# Side-chain preferences of a minibinder against SinR

A leucine at the start of a helix lay at the heart of the site on the target, the HTH-type transcriptional regulator SinR from Bacteroidota. Variants of an 80-residue helical minibinder were ranked against this site, each made from and compared with the current lead. Every structure and outcome reflected a computational prediction of the interface, with nothing measured at the bench.

Target sequence: MKDNTIFKISSRIKEIRKGKGITIQDLADRAGVSKGLISQVENNRTVPSLLVLINIIGALEIDLTEFFKGFTSDGDLGPVIVRRKEQYEPFEKEHALGFMYRRIFTTSIVNSTMDIVLLELEPDANRPMVTTEAFEYKYILAGEVEYIFENEIIHLKEGDSILFDGRLSHSPRNSGAHKASMLIVYFFEQDKA

Starting binder: MSALEQLLEYARRGRYIEFVRKLDEAIMEDPEEALRILEEAKRALIREARKNPALRNYVALVMFQIEYAKYVREALRRAQ

The predicted pose of the binder on its target:
């Protein structure tokens, strides 16, 4: 299994470069490397030495701490993980207007990758039916949520929970008058060797 | 001073250029030995990063270097 650190680095370089309007040629010139090397690094065609990587990060004019923000999972920091609400990281999913996601942490346990997310749903928030290659546990922290499956709709109130195979087509919605929130735990299977 | 302790001291003092160069040199010299040292450095830095968040950068650098060392090791095996 390949470590996702390399993919994260390549994606982060490309993201920052494009966001700052820096061309591949300009980045290469600043970092003292060839244009071809930048392209290969951004596309995961080569793995640079650490010194080269640090030169690229410097050429992007970003602090080293900021570049690596979010690269270590909490599982890498020892057996006890504390996550304060100020550390939650917002993210968005396509076609999910009125869905405000905040990632609490992601870690590996045995044969699974566990991802813990806080989801807030505005009144009348809904989304198209989806499938996810994971088992999903949801706990309703506040408000009410309806879970729509192909053949049934399950109503959940504060303190209720649900566990389901995400490969079943599903969609949550908030039909209530107030914001709803729920804690989500995804269990992704890892490929076995 | 051992290679491991030298690496940790560079990290604690914020000497990231020296940290990086030491890691690159070790990998090119002996990637198998470097991997053993890197794994131990990762564990030690993770423990210290609990008290000193600035060390999270060095954990990330070591994690990258573990992958780079594996890449170098594979490249050397193919050349033989």
């Amino acid at each position: 299994m390949k470590d996702n650190t390399i993919f994260k680095i390549s994606s982060r370089i490309k993201e920052i470069r494009k966001g700052k309007g820096i061309t591949i040629q300009d980045l290469a010139d600043r970092a003292g490397v060839s244009k071809g090397l930048i392209s290969q690094v951004e596309n995961n065609r080569t793995v640079p030495s650490l010194l080269v990587l640090i030169n690229i990060i410097g050429a992007l004019e970003i602090d080293l701490t900021e570049f690596f923000k979010g690269f270590t999972s909490d599982g890498d920091l020892g057996p006890v993980i504390v996550r304060r609400k100020e550390q939650y990281e917002p993210f968005e999913k396509e076609h999910a207007l009125g869905f405000m996601y905040r990632r609490i942490f992601t870690t590996s346990i045995v044969n699974s990758t566990m991802d813990i997310v806080l989801l807030e749903l505005e009144p009348d928030a809904n989304r198209p039916m989806v499938t996810t290659e994971a088992f999903e546990y949801k706990y309703i922290l506040a408000g009410e949520v309806e879970y729509i499956f192909e053949n049934e709709i399950i109503h959940l109130k504060e303190g209720d929970s649900i566990l389901f195979d995400g490969r079943l087509s599903h969609s949550p919605r908030n039909s209530g008058a107030h914001k709803a929130s729920m804690l989500i735990v995804y269990f992704f299977e890892q490929d076995k060797a | 001073m051992s290679a491991l302790e030298q690496l940790l001291e560079y990290a604690r003092r914020g000497r990231y250029i020296e940290f990086v160069r030491k890691l690159d040199e070790a990998i090119m010299e002996d990637p198998e030995e470097a991997l053993r040292i890197l794994e131990e450095a990762k564990r030690a830095l993770i423990r210290e990063a609990r008290k000193n968040p600035a060390l999270r950068n060095y954990v990330a650098l070591v994690m990258f270097q573990i992958e780079y060392a594996k890449y170098v090791r594979e490249a050397l095996r193919r050349a033989q």

In the starting complex, that leucine, target Leu50, met the binder's second and fourth helices. Binder Phe64 sat among nonpolar side chains beside it, and binder Tyr68 lay along the adjoining target loop.

## 1. p.Arg50Thr

The edit p.Arg50Thr, in the binder's third helix, was predicted to be harmful. Arginine had hydrogen-bonded to the backbone of target Leu77, whereas the variant could not be placed reliably on the target. Threonine was probably too short to supply that bond.

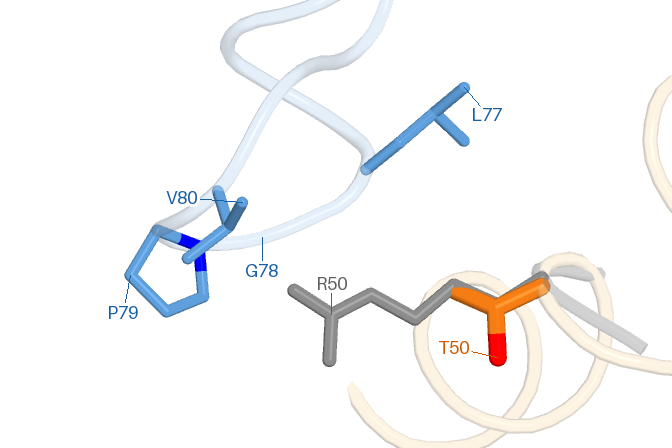
The p.Arg50Thr variant on the earlier pose near target Leu77, Gly78 and Pro79, with the old side chain gray, the new one orange and target residues blue. Dashes in these pictures mark polar contacts in a single prediction; the text follows the consensus of the predictions, so the two can differ.

## 2. p.Phe64Ile

In the fourth helix, p.Phe64Ile was predicted to do harm. Phenylalanine had nestled among target Ile6, Ile9, Val47, Pro48, Leu50 and Leu53, and no dependable complex emerged with isoleucine. Both residues are hydrophobic, so this pocket seemed to need the reach and breadth of a ring.

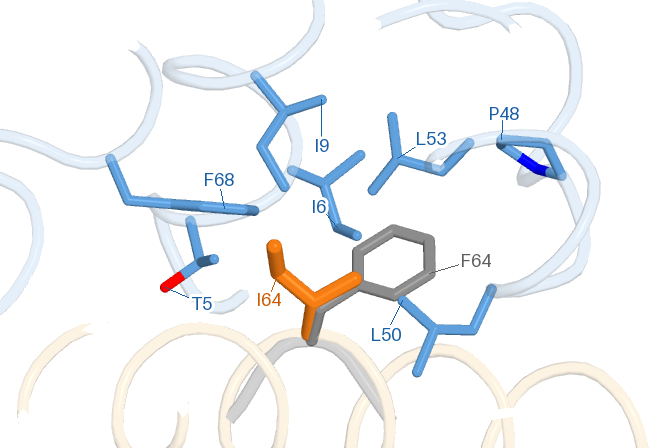
The p.Phe64Ile variant on the earlier pose, among target Ile6, Ile9, Pro48, Leu50 and Leu53.

## 3. p.Asn57Leu

Predicted to be very helpful, p.Asn57Leu gave a new current lead. Asparagine, in the fourth helix, had touched target Leu64 and hydrogen-bonded to target Thr65; leucine instead rested against target Leu64 and Phe68. Elsewhere, binder Met63 reached target Thr72, and binder Tyr71 gained a hydrogen bond to target Thr46. Covering nonpolar surface apparently outweighed the lost polar contact.

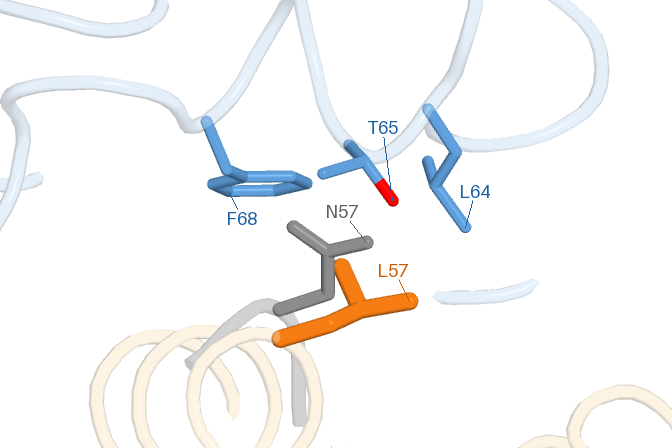
The edit p.Asn57Leu beside target Leu64, Thr65 and Phe68.

## 4. p.Tyr68Ile

This round's edit, p.Tyr68Ile, was predicted to be very harmful. Tyrosine had spanned target Val47, Pro48 and Ser49, but isoleucine reached only Val47. Binder Phe64, one helical turn away, also lost target Ile6, Val47 and Pro48, suggesting that the disturbance spread into the pocket.

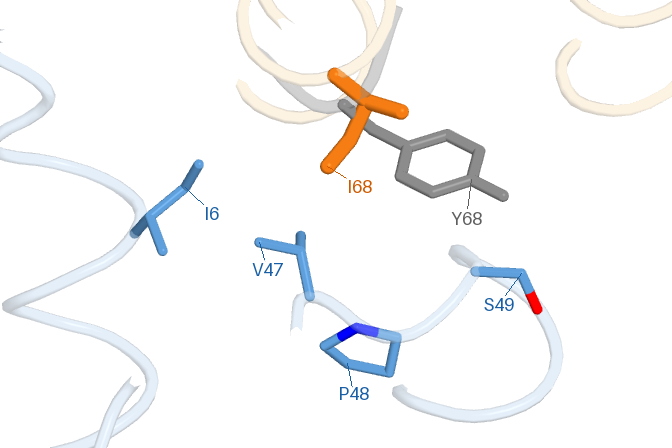
The edit p.Tyr68Ile with target Ile6, Val47, Pro48 and Ser49.

## 5. p.Arg21Glu

The charge reversal p.Arg21Glu was predicted to be harmless but brought no gain and was not kept. Arginine, in the second helix, had only grazed target Leu51, and glutamate made no lasting contact. The position was probably too peripheral for its charge to matter.

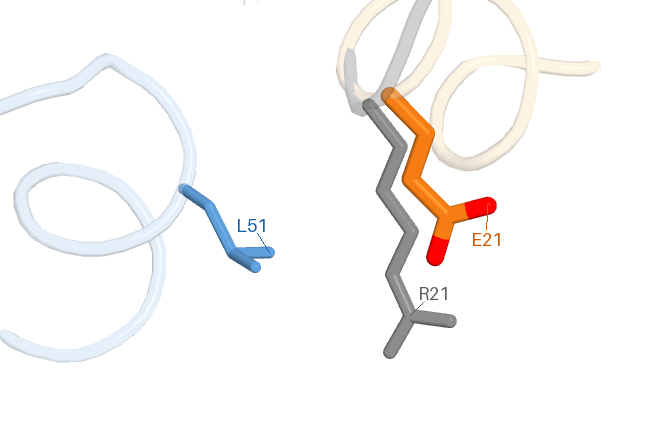
The edit p.Arg21Glu near target Leu51.

## 6. p.Asp24Arg

For p.Asp24Arg, in the second helix, the prediction was neutral, and the current lead stood. Aspartate had touched target Leu50 and hydrogen-bonded to the backbone of Leu50 and Leu51, while arginine found no stable partner. Binder Met63, Phe64 and Gln65 also lost target Thr72, Ile6 and Leu50, respectively. The contacts did not explain why these losses were tolerated.

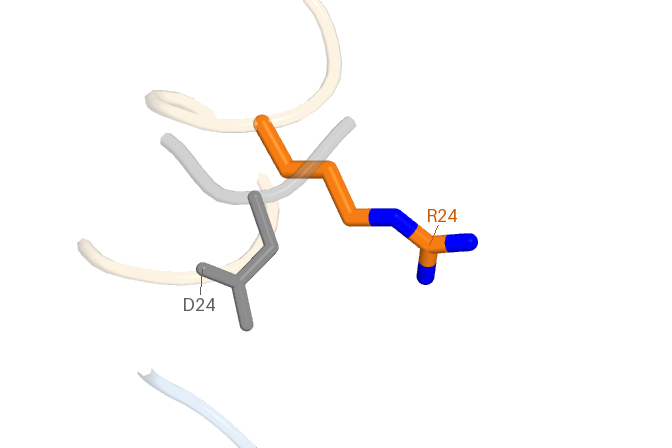
The edit p.Asp24Arg, with the old binder overlaid on the new pose.

## 7. p.Tyr68Leu

Harm was predicted for p.Tyr68Leu. Leucine kept target Val47 but gave up Pro48 and Ser49, and hydrogen bonds disappeared from binder Asp24 to target Leu50 and from binder Tyr71 to target Thr46. An aliphatic side chain seemed unable to cover the loop as the flat ring had.

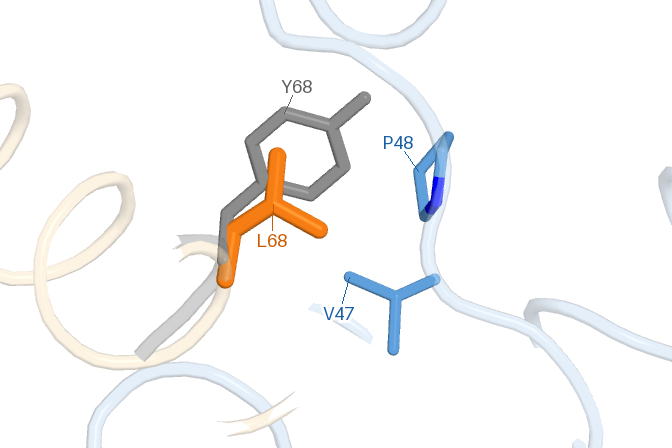
The edit p.Tyr68Leu near target Val47 and Pro48, with the old binder on the new pose.

## 8. p.Gln65Ile

The fourth-helix edit p.Gln65Ile was predicted to be harmful. Both side chains touched target Leu50, and the differences lay elsewhere. Binder Phe64 gained target Phe68, and binder Tyr68 formed hydrogen bonds to the target backbone at Pro48 and Leu50. However, binder Asp24, Ala60 and Leu61 lost target Leu51, Phe68 and Leu50, respectively. The branched side chain may have seated the helix less favorably.

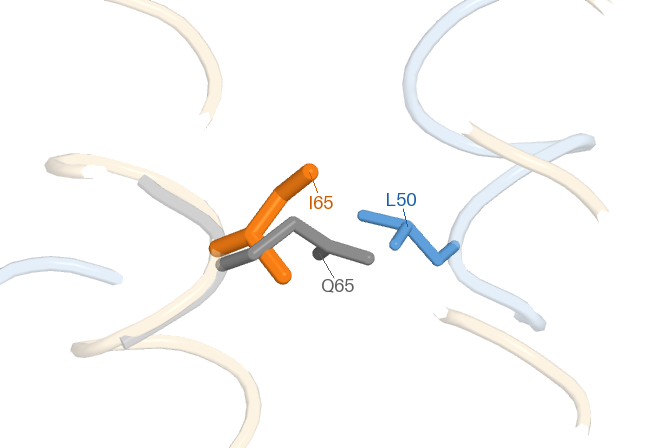
The edit p.Gln65Ile beside target Leu50, with the old binder on the new pose.

## 9. p.Ile46Phe

In the third helix, p.Ile46Phe was predicted to make no real difference and was set aside. Phenylalanine retained isoleucine's contact with target Leu77 and added Asp76, while binder Met63 lost target Thr72. These changes at the rim may have offset one another.

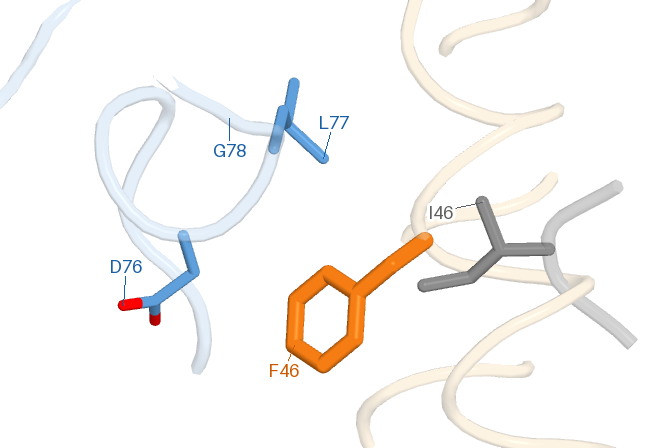
The edit p.Ile46Phe with target Asp76, Leu77 and Gly78.

## 10. p.Gln65Arg

Severe harm was predicted for p.Gln65Arg. Glutamine had leaned on target Leu50, and the arginine variant had no trustworthy placement. A long, charged side chain probably fitted poorly beside that leucine. Together with the isoleucine result, this suggested that both glutamine's shape and its neutrality mattered.

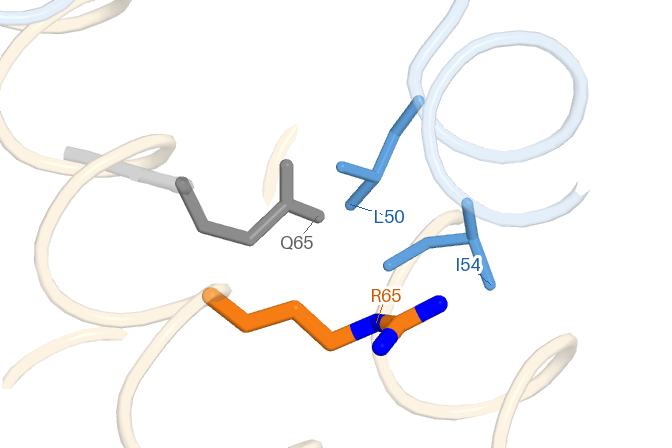
The edit p.Gln65Arg near target Leu50 and Ile54.

## 11. p.Lys70Tyr

The edit p.Lys70Tyr was predicted to be harmless, without displacing the current lead. Lysine had made no persistent contact from the fourth helix, whereas tyrosine reached target Met1. Binder Glu67 gained hydrogen bonds to target Thr5, and binder Phe64 exchanged target Pro48 for Thr5. Added contacts near the target's amino terminus thus brought no net benefit.

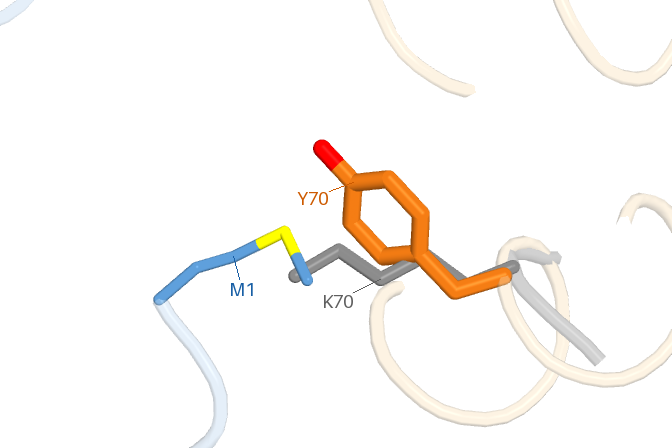
The edit p.Lys70Tyr beside target Met1, with the old binder on the new pose.

## 12. p.Leu57Lys

The prediction marked p.Leu57Lys as very harmful. Leucine had covered target Leu64 and Phe68, and with lysine the binder's position became uncertain. The cost of burying a charge against that patch was a likely cause, consistent with leucine's advantage over polar asparagine.

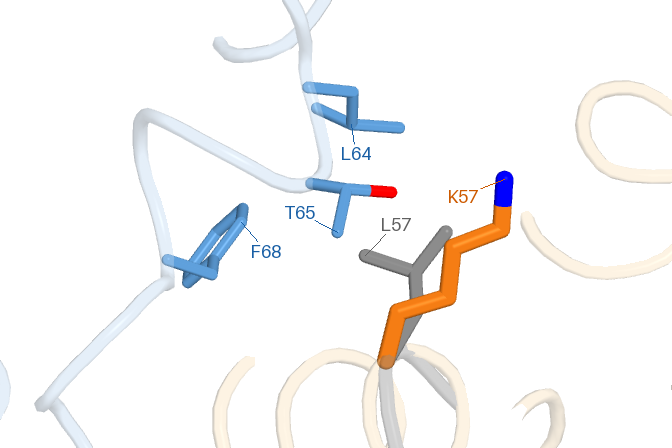
The p.Leu57Lys variant on the earlier pose, near target Leu64, Thr65 and Phe68.

## 13. p.Tyr68Thr

In this round, p.Tyr68Thr was predicted to be harmful. Threonine held target Val47 but not Pro48 or Ser49. Binder Asp24 picked up target Ser49, while binder Tyr71 lost its hydrogen bond to target Thr46. Every replacement for tyrosine had shed the same loop contacts, which probably accounted for their shared penalty.

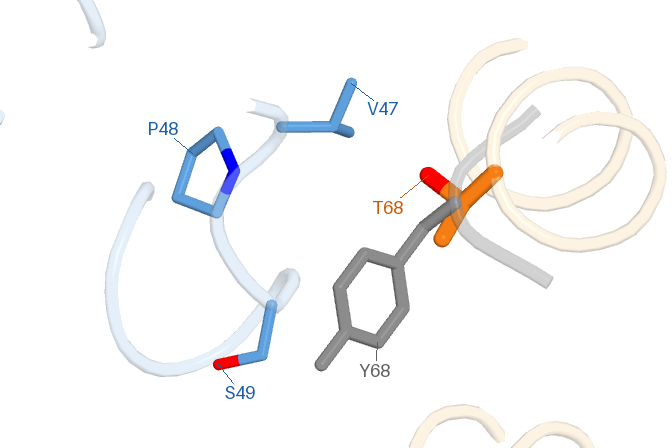
The edit p.Tyr68Thr with target Val47, Pro48 and Ser49.

## 14. p.Glu67Ile

A strongly harmful effect was predicted for p.Glu67Ile. Glutamate, in the fourth helix, had rested against target Ile6, and the variant yielded no reliable arrangement. That contact alone did not explain the result, since isoleucine would ordinarily suit a nonpolar neighbor.

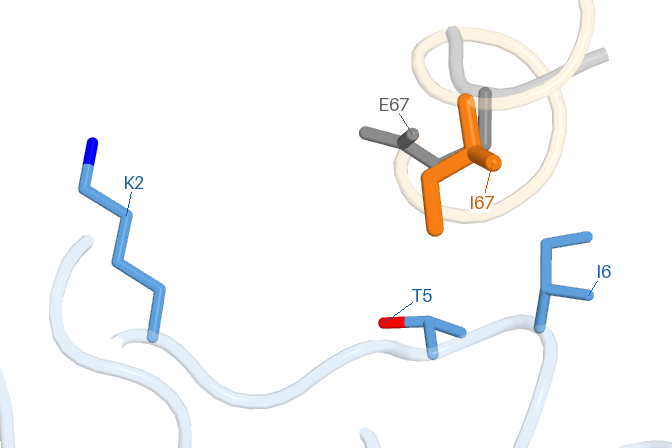
The edit p.Glu67Ile near target Lys2, Thr5 and Ile6.

## 15. p.Asp24Lys

The edit p.Asp24Lys was predicted to be neutral and was not carried forward. Lysine merely brushed target Leu51, lacking aspartate's bonds to the backbone, and binder Phe64 and Gln65 lost target Ile6 and Leu50, respectively. As with arginine, those hydrogen bonds appeared dispensable.

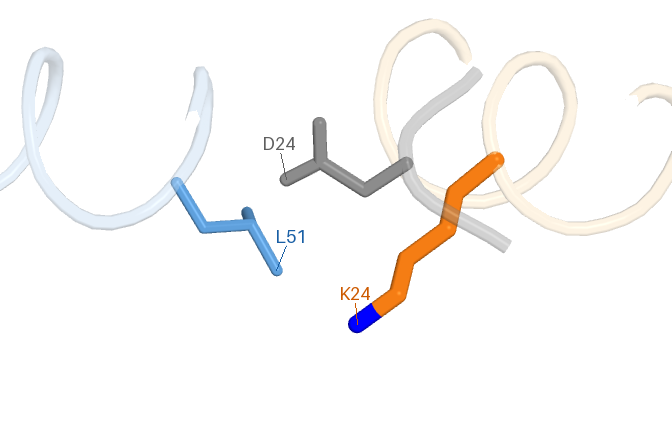
The edit p.Asp24Lys near target Leu51, with the old binder on the new pose.

## 16. p.Phe64Tyr

Adding a hydroxyl through p.Phe64Tyr was predicted to be helpful, and the variant became the current lead. The ring stayed against target Ile6, Ile9, Leu50 and Leu53, while packing with target Val47 and Pro48 gave way to a hydrogen bond to the Pro48 backbone. Tyrosine plausibly preserved the bulk that isoleucine had lacked while satisfying a carbonyl at the pocket's edge.

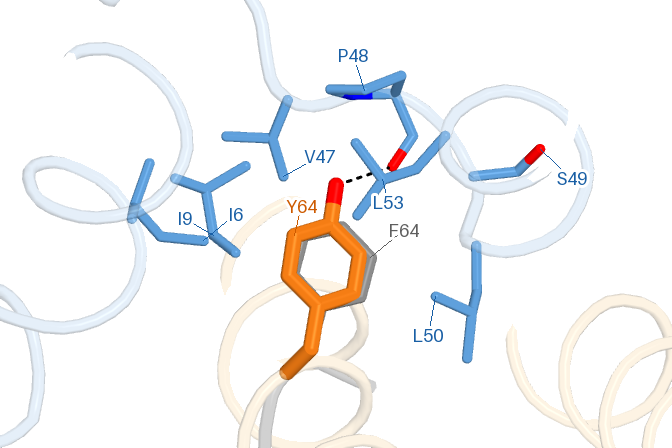
The edit p.Phe64Tyr among target Ile6, Ile9, Pro48, Leu50 and Leu53.

## 17. p.Val20Ala

In the second helix, p.Val20Ala was predicted to help and joined the current lead. Alanine kept valine's contacts with target Leu50 and Leu51 but no longer reached Ile54. Binder Arg21 now settled against target Leu51, and binder Asp24 against target Ser49 and Leu50. The smaller side chain may have let the helix approach more closely.

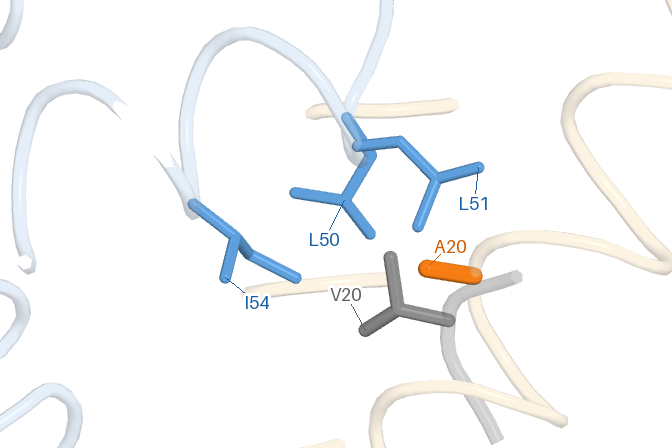
The edit p.Val20Ala with target Leu50, Leu51 and Ile54.

## What the predictions favored

The best design carried p.Val20Ala + p.Asn57Leu + p.Phe64Tyr. It ranked far above the start, and its interface was predicted with confidence.

Final binder: MSALEQLLEYARRGRYIEFARKLDEAIMEDPEEALRILEEAKRALIREARKNPALRLYVALVMYQIEYAKYVREALRRAQ

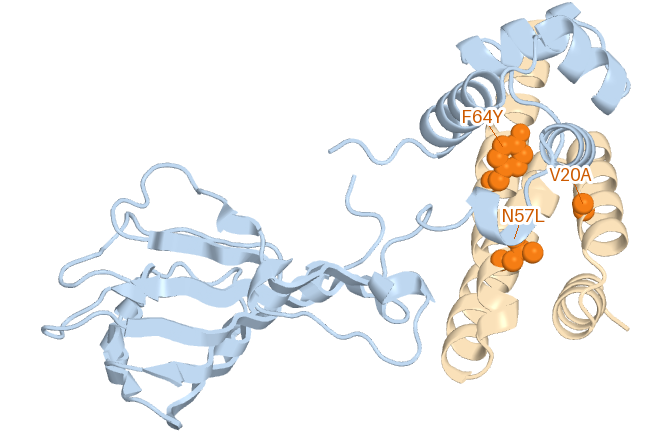
The final complex, with the target pale blue, the binder pale orange and side chains that differ from the start as orange spheres.

The binder's fourth helix carried most of the interface. There, the predictions favored a nonpolar leucine at position 57 against target Leu64 and Phe68, and an aromatic ring at binder position 64, preferably tyrosine bonding to the backbone of target Pro48. They also favored keeping binder Tyr68 along the target loop, binder Gln65 beside target Leu50, and binder Glu67 beside target Ile6. On the second helix, the smaller alanine was preferred at position 20, while binder positions 21, 24, 46 and 70 tolerated the replacements tried without benefit. The predictions disfavored polar or charged residues at binder position 57, loss of the ring at 64 or 68, isoleucine or arginine at 65, isoleucine at 67, and shortening binder Arg50 to threonine.